Biochemist: The target is a bacterial type II toxin-antitoxin system VapC family toxin.

Target sequence: MILLDTQIWLWLALGMNRMRPVQISAITEARNRRDTIGVSIISCWEIAKAVELGRVDLNDGSPDWNLAKWFDDAIANTEVEILDLTLDIAIQATTLPGNFHKDPFDQMIVATAIINNCLLVTSDRLIRAYPEVTTIY

Starting minibinder: MTAEELFMKYYEKMAEIDDLEELEKEFEKGFKEIEKAIKASGMTDSLLLFYFKASYKNIKKRKLRKKKAQ

Computed backbone of the complex, before any changes:
């Protein structure tokens, strides 16, 4: 299983060519192997919050546009599985070894990767430096 | 060329095109070549084609905003 962080999934869904070639290849190869590509429910919350705060505009101008429809389309088009924030993940996020000093959302995404034994696709420098999760960059 | 290499090639070409009709023609050419490379590799997955189509839409949206701002 591979896990996409919030930014990677958003780039994929919006067609933004910001991923490194190795990240694109990892996603396409996982799909070819029929491996699960996961996205944390926390990433969905982060995107919804960014829209609320006006930091991201996902509205395509169609008269029936709404955020729930955008998520439905993004999930279907990228064929990702949304991974729940379980009790085990929530606990793990507060007990990450090795002084991982990131915001709570990055802690929850990293804990999701650890609990689900995922390779994490990310461009975040501090997550990439964290030894308890294997990253694709 | 692999499908991923073709994706990058056509993305860079589309990013440089300002004329919307020329942009659409370049997208259609790239889509067919990427699709052909995917089939030649024996893959059935279409995620890269979705990503290429999403990339075209994003580029086109930015070109339209630039024209309106002028």

The structures and binding effects discussed here are all model predictions, not experimental findings.

Characterise the effect of the binder mutations F50A and Y51L on binding.

Structural biologist: Very unfavourable: predicted binding suffers greatly. In the parent sequence, both residues sit on helix 3. F50 rests against the target's A13 and N77, while Y51 touches L12, G15, M16, M19 and I24 and hydrogen-bonds to the M16 backbone. The mutant has no reliable pose, perhaps because two smaller side chains leave this surface underfilled.

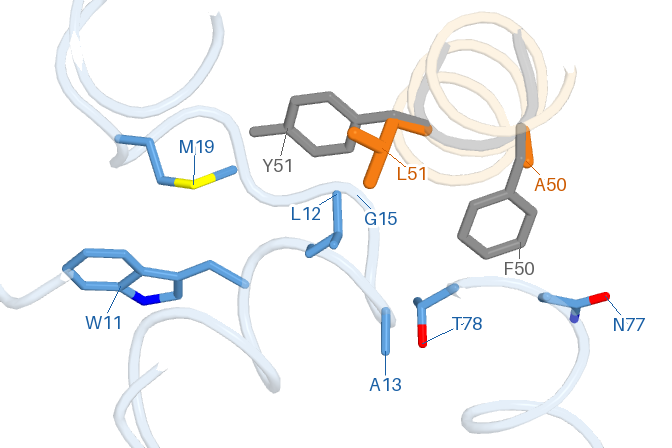
F50A and Y51L overlaid on the parent pose near target L12, A13 and N77, with old side chains gray, new ones orange and target residues blue. The close-ups each come from a single predicted structure, whose polar contacts are dashed; only those that persist from model to model count as bonds in the text.

Biochemist: Do L47G and L48E render the binder less effective?

Structural biologist: Yes, far less effective, by prediction. These helix 3 leucines cover target residues: R31 and T78 for L47, T28 for L48. Glycine removes a side chain and glutamate adds charge, either of which could explain why the model cannot place this mutant confidently.

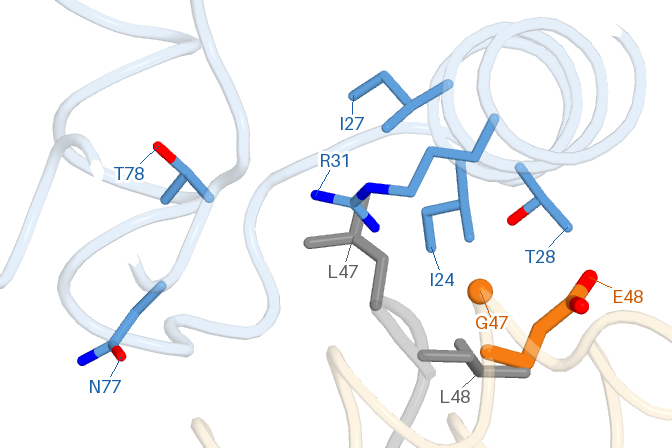
L47G and L48E beside target T28, R31 and T78.

Biochemist: What's the effect of L47G with A54M?

Structural biologist: Negative, as modelled, with no dependable pose. The side chain meeting target R31 and T78 disappears again, while methionine adds bulk where helix 3 only grazes target A13, L14 and G15. Their effects can't be separated.

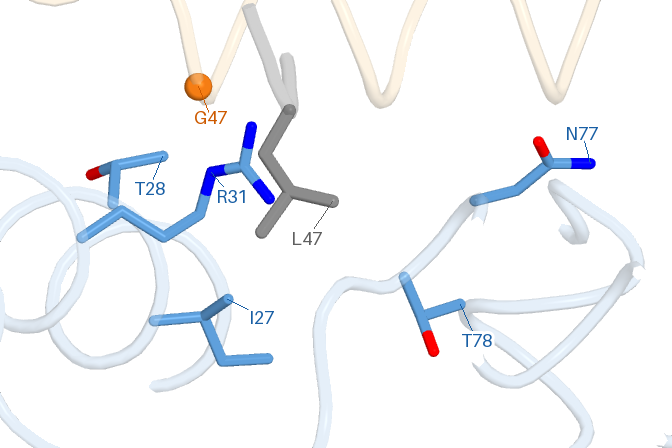
L47G near target R31 and T78.

Biochemist: Characterise the effect of A54R alone.

Structural biologist: Strongly unfavourable: computed binding drops sharply and the placement becomes uncertain. Alanine just brushes the target's A13 to G15, so I suspect a long, charged side chain has no suitable room there.

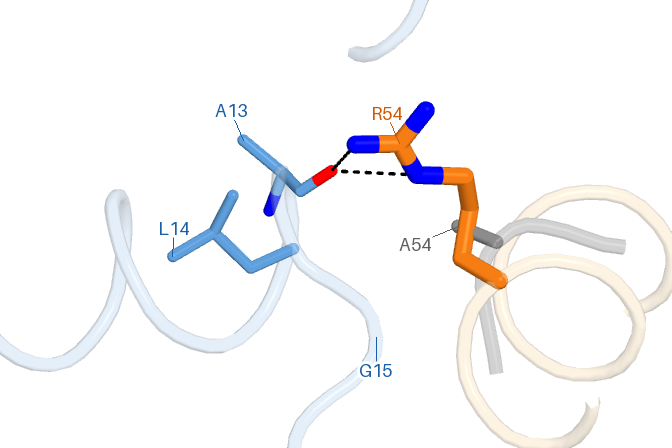
A54R facing target A13, L14 and G15.

Biochemist: Do E4A and L48T make the binder less effective?

Structural biologist: Yes, it is predicted to be less effective. Both original residues meet target T28: E4 hydrogen-bonds from helix 1, and L48 leans against it. Alanine cannot make that bond and threonine offers less nonpolar surface, though no trustworthy pose shows which matters.

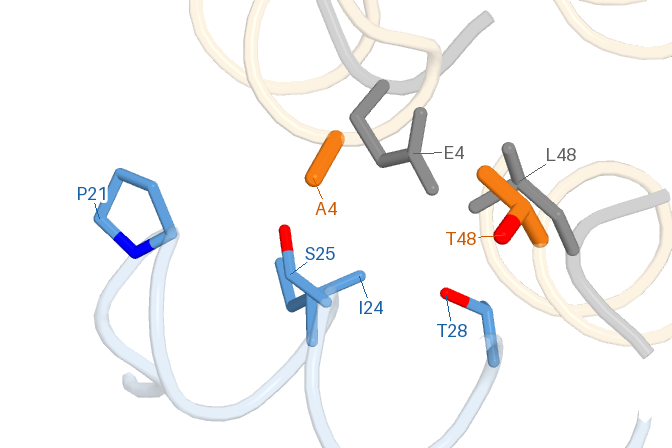
E4A and L48T around target I24, S25 and T28.

Biochemist: What do D45A and F50V do?

Structural biologist: Negative, according to the prediction. The binder's loop residue D45 forms a salt bridge with target R31 but also lies near the like-charged E79. Alanine has no polar group, and valine may fall short of target A13 and N77. The new contacts are unresolved.

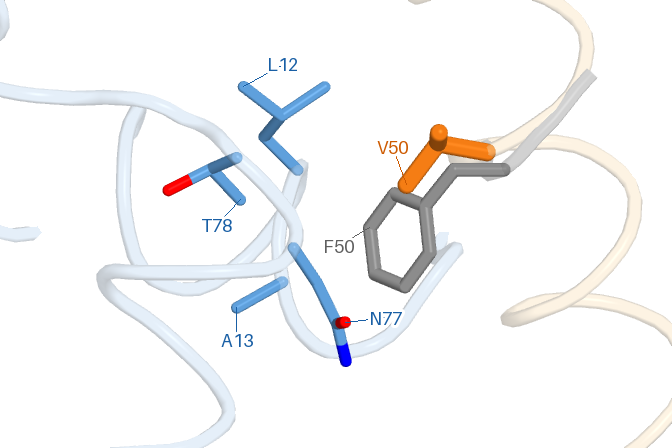
F50V near target A13, N77 and T78.

Biochemist: How would you characterise L48M with Y51F?

Structural biologist: Very unfavourable: modelled binding suffers badly, and no clear pose emerges. Phenylalanine lacks the hydroxyl that could bond to the target's M16 backbone, while methionine reshapes the contact with T28. Both changes look conservative, and neither can be blamed alone.

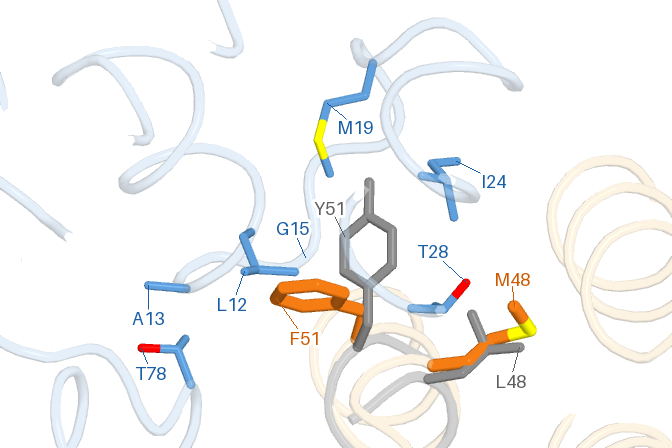
Y51F and L48M overlaid on the parent pose near target G15, M19 and T28.

Biochemist: Does Y51M render the binder less effective?

Structural biologist: No; about equally effective in the prediction, so the parent sequence stays. Methionine keeps target L12, G15 and M19 but loses I24 and M16, hydrogen bond included. Elsewhere, binder L47 gains target I27, A54 gains L14, and N58 bonds to the L14 backbone. The E4 bond to T28 and the M43 contact with N32 go, and D45 moves away from E79. These shifts may balance out, so tyrosine's hydrogen bond seems dispensable.

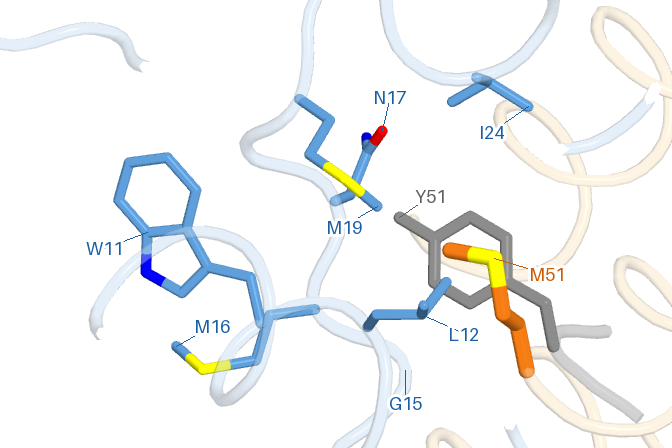
Y51M among target L12, G15, M16 and M19.

Biochemist: And Y51V?

Structural biologist: Negative, and heavily so in the model, which finds no convincing pose. Short, branched valine probably cannot span target L12, G15 and M19 as tyrosine and methionine do.

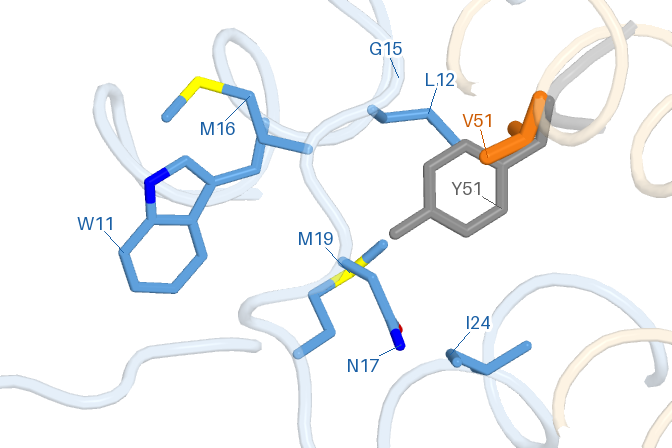
Y51V overlaid on the parent pose near target L12, G15 and M19.

Biochemist: Characterise the effect of E4S and L47Q.

Structural biologist: Highly unfavourable: predicted binding falls steeply. Serine may be too short to reach target T28, and glutamine puts a polar amide where leucine met R31 and T78. With the pose uncertain, both explanations are tentative.

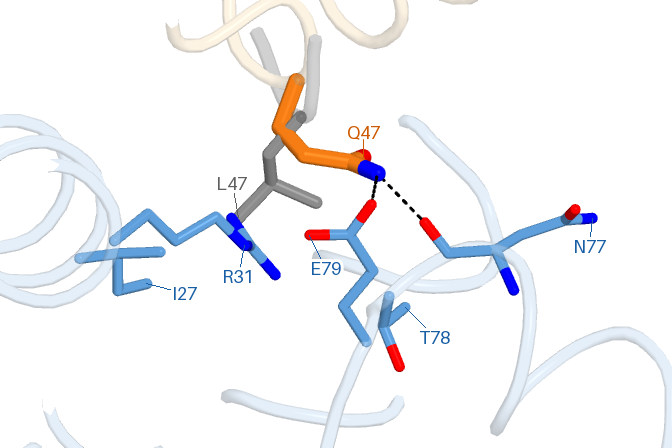
L47Q near target R31, T78 and E79.

Biochemist: Do M43T and F50H leave the binder less effective?

Structural biologist: No; predicted binding is about the same, and neither is kept. In the binder's loop, T43 hydrogen-bonds to target N32, which methionine simply touched. H50 retains target N77 but loses A13, and binder L48 leaves T28. The new bond may offset the lost packing.

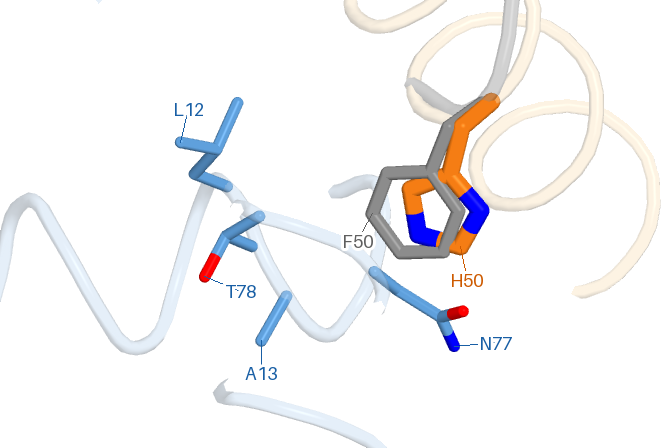
F50H beside target A13 and N77.

Biochemist: A verdict on L48D with Y51S?

Structural biologist: Negative, as computed, and the pose is unclear. Aspartate brings charge to the spot against target T28, and serine is probably too small for the patch around L12 and M19.

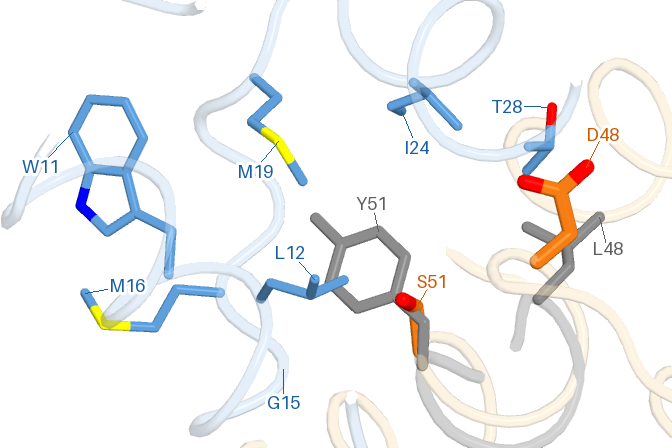
Y51S and L48D overlaid on the parent pose near target L12, M19 and T28.

Biochemist: Characterise Y11W together with Y51H.

Structural biologist: Unfavourable: binding is expected to suffer. Tryptophan enlarges the helix 1 ring lying against target N17, while histidine offers a smaller, more polar ring to L12 and M19. Either could fit poorly, but there is no firm pose to judge from.

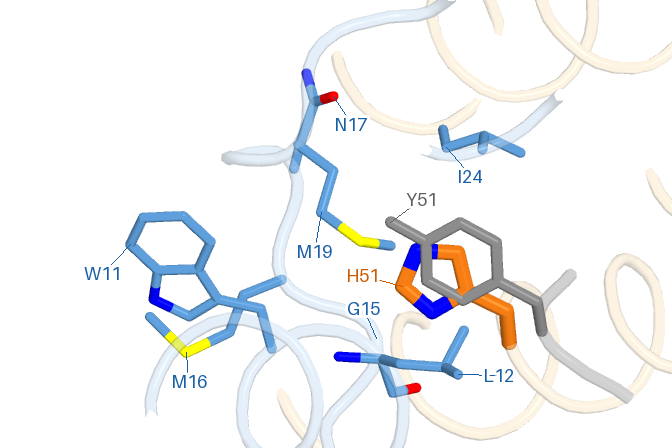
Y51H near target L12, M16 and M19.

Biochemist: Does L47S render the binder less effective?

Structural biologist: Yes, much less effective in the model, which cannot settle on a pose. This isolates position 47, suggesting that target T78 and the hydrocarbon stretch of R31 need a substantial nonpolar partner.

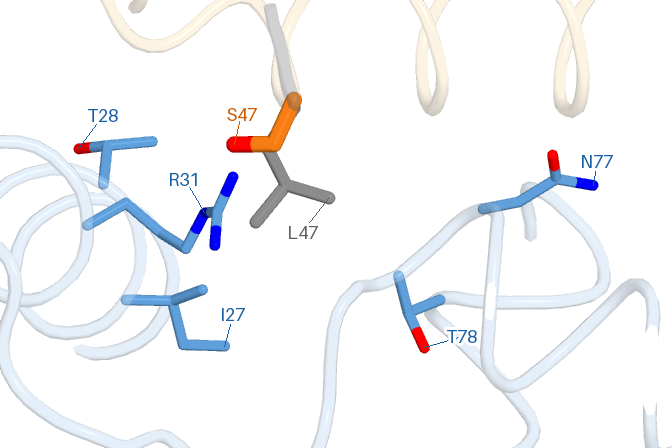
L47S overlaid on the parent pose near target R31 and T78.

Biochemist: What's the effect of D45W and S55N?

Structural biologist: Negative, by a large predicted margin. Tryptophan swaps the salt bridge to target R31 for a bulky ring. On helix 3, S55 nestles against target G15 and bonds to its backbone, a fit asparagine might crowd. No reliable pose distinguishes these possibilities.

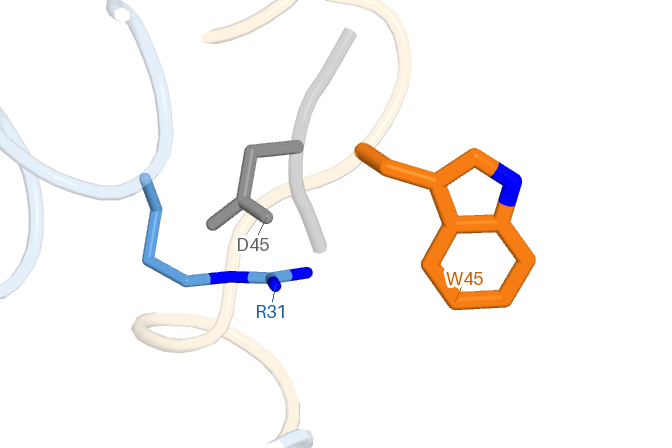
D45W overlaid on the parent pose beside target R31.

Biochemist: Characterise the effect of D45N.

Structural biologist: Favourable: predicted binding improves, and this mutant becomes the parent sequence. Asparagine gives up the salt bridge but still lies against target R31 and hydrogen-bonds to the T28 backbone. Binder M43 also reaches T28. A neutral amide plausibly helps by escaping repulsion from target E79 while keeping aspartate's size.

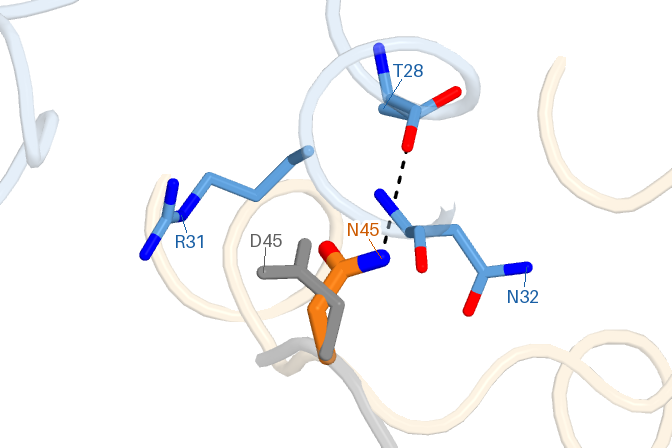
D45N with target T28, R31 and N32.

Biochemist: Do E16K and N58Y render that binder less effective?

Structural biologist: No, more effective, as modelled, and both join the parent sequence. On helix 3, N58 only skimmed target L14, G15 and M16, whereas tyrosine settles against M16. Binder M43 loses T28. The binder's position 16, on helix 1, makes no lasting contact before or after. The ring against methionine is an appealing explanation, but the charge reversal could contribute.

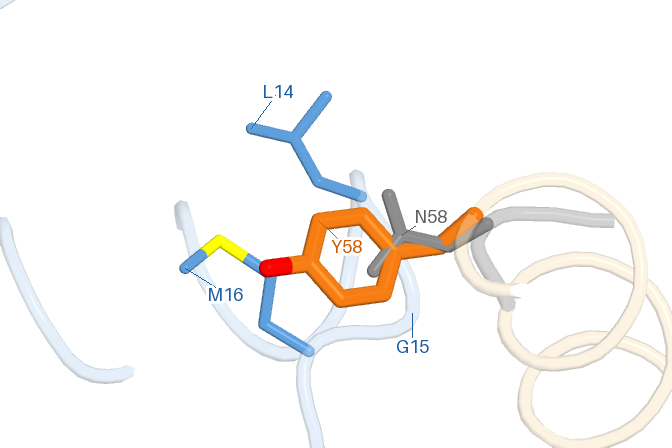
N58Y beside target L14, G15 and M16.

Biochemist: What's the effect of E4R?

Structural biologist: Negative, by prediction, so E4 stays. Glutamate touches target S25 and hydrogen-bonds to T28; arginine instead lies along P21 and I24 and bonds to S25. Binder F50 gains T78, but F7 loses N17 and I24. The longer side chain may disturb how helix 1 sits.

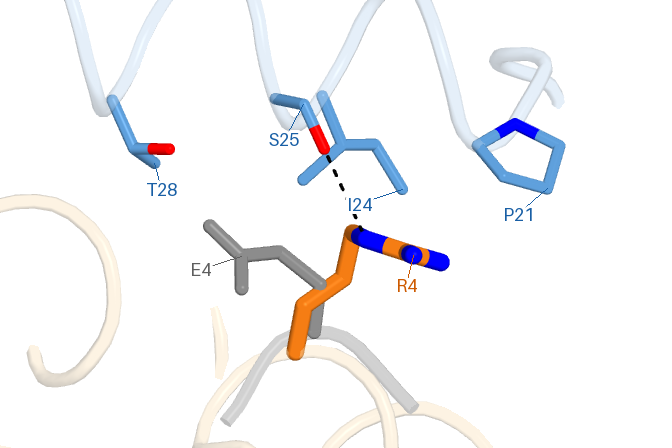
E4R among target P21, I24, S25 and T28.

Biochemist: Characterise the effect of F7Y with L47I.

Structural biologist: Favourable: computed binding improves, and both are kept. On helix 1, Y7 preserves phenylalanine's contacts with target N17 and I24. L47 touches only T78 in this parent sequence, whereas isoleucine meets T28, R31 and T78. Binder E4 also gains I24. Isoleucine's branching may fit better, though neither mutation is tested alone.

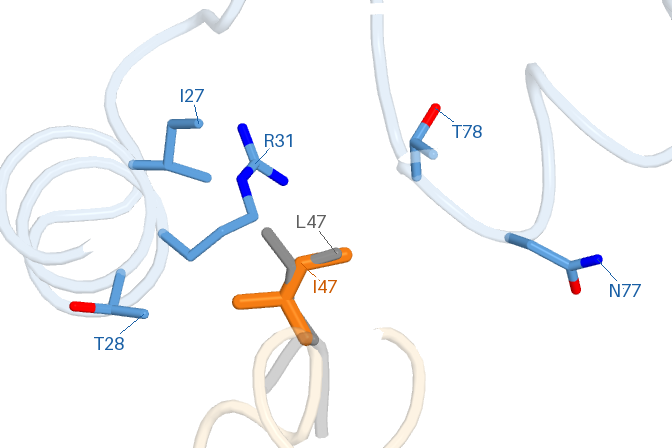
L47I against target T28, R31 and T78.

Biochemist: Which design comes out best overall?

Structural biologist: That mutant, carrying F7Y, E16K, D45N, L47I and N58Y. It is predicted to bind far better than the starting design, with a confidently modelled interface.

Its sequence: MTAEELYMKYYEKMAKIDDLEELEKEFEKGFKEIEKAIKASGMTNSILLFYFKASYKYIKKRKLRKKKAQ

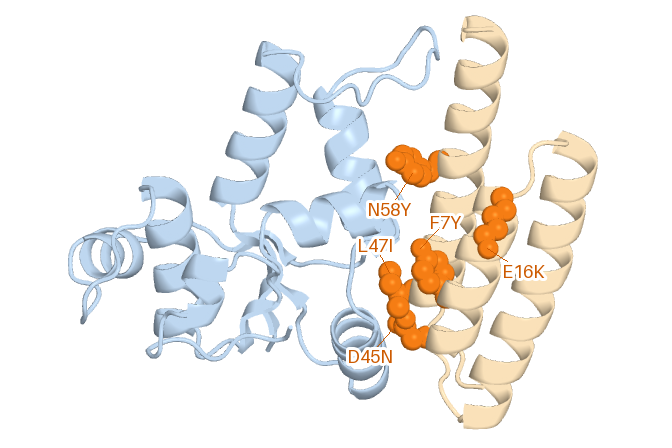
The final complex, with the target pale blue, the binder pale orange and side chains that differ from the start as orange spheres.

Biochemist: What does this target want from a binder?

Structural biologist: The predictions favour a largely nonpolar face on helix 3. That means isoleucine at 47 against target T28, R31 and T78, a ring at 50 by N77, and tyrosine at 51 across L12, G15, M16, M19 and I24, with methionine a tolerated substitute. Small residues remain at 54 and 55 by target G15, and Y58 covers M16.

In the loop, they favour neutral N45 against target R31, with M43 by N32. Helix 1 contributes Y7, M8 and Y11 around target N17, and E4 bonding to T28.

They argue against serine at 47, valine at 51, and arginine at 4 or 54. Other small or polar replacements at 47, 48 and 51 also look risky, though that evidence comes only from paired mutations.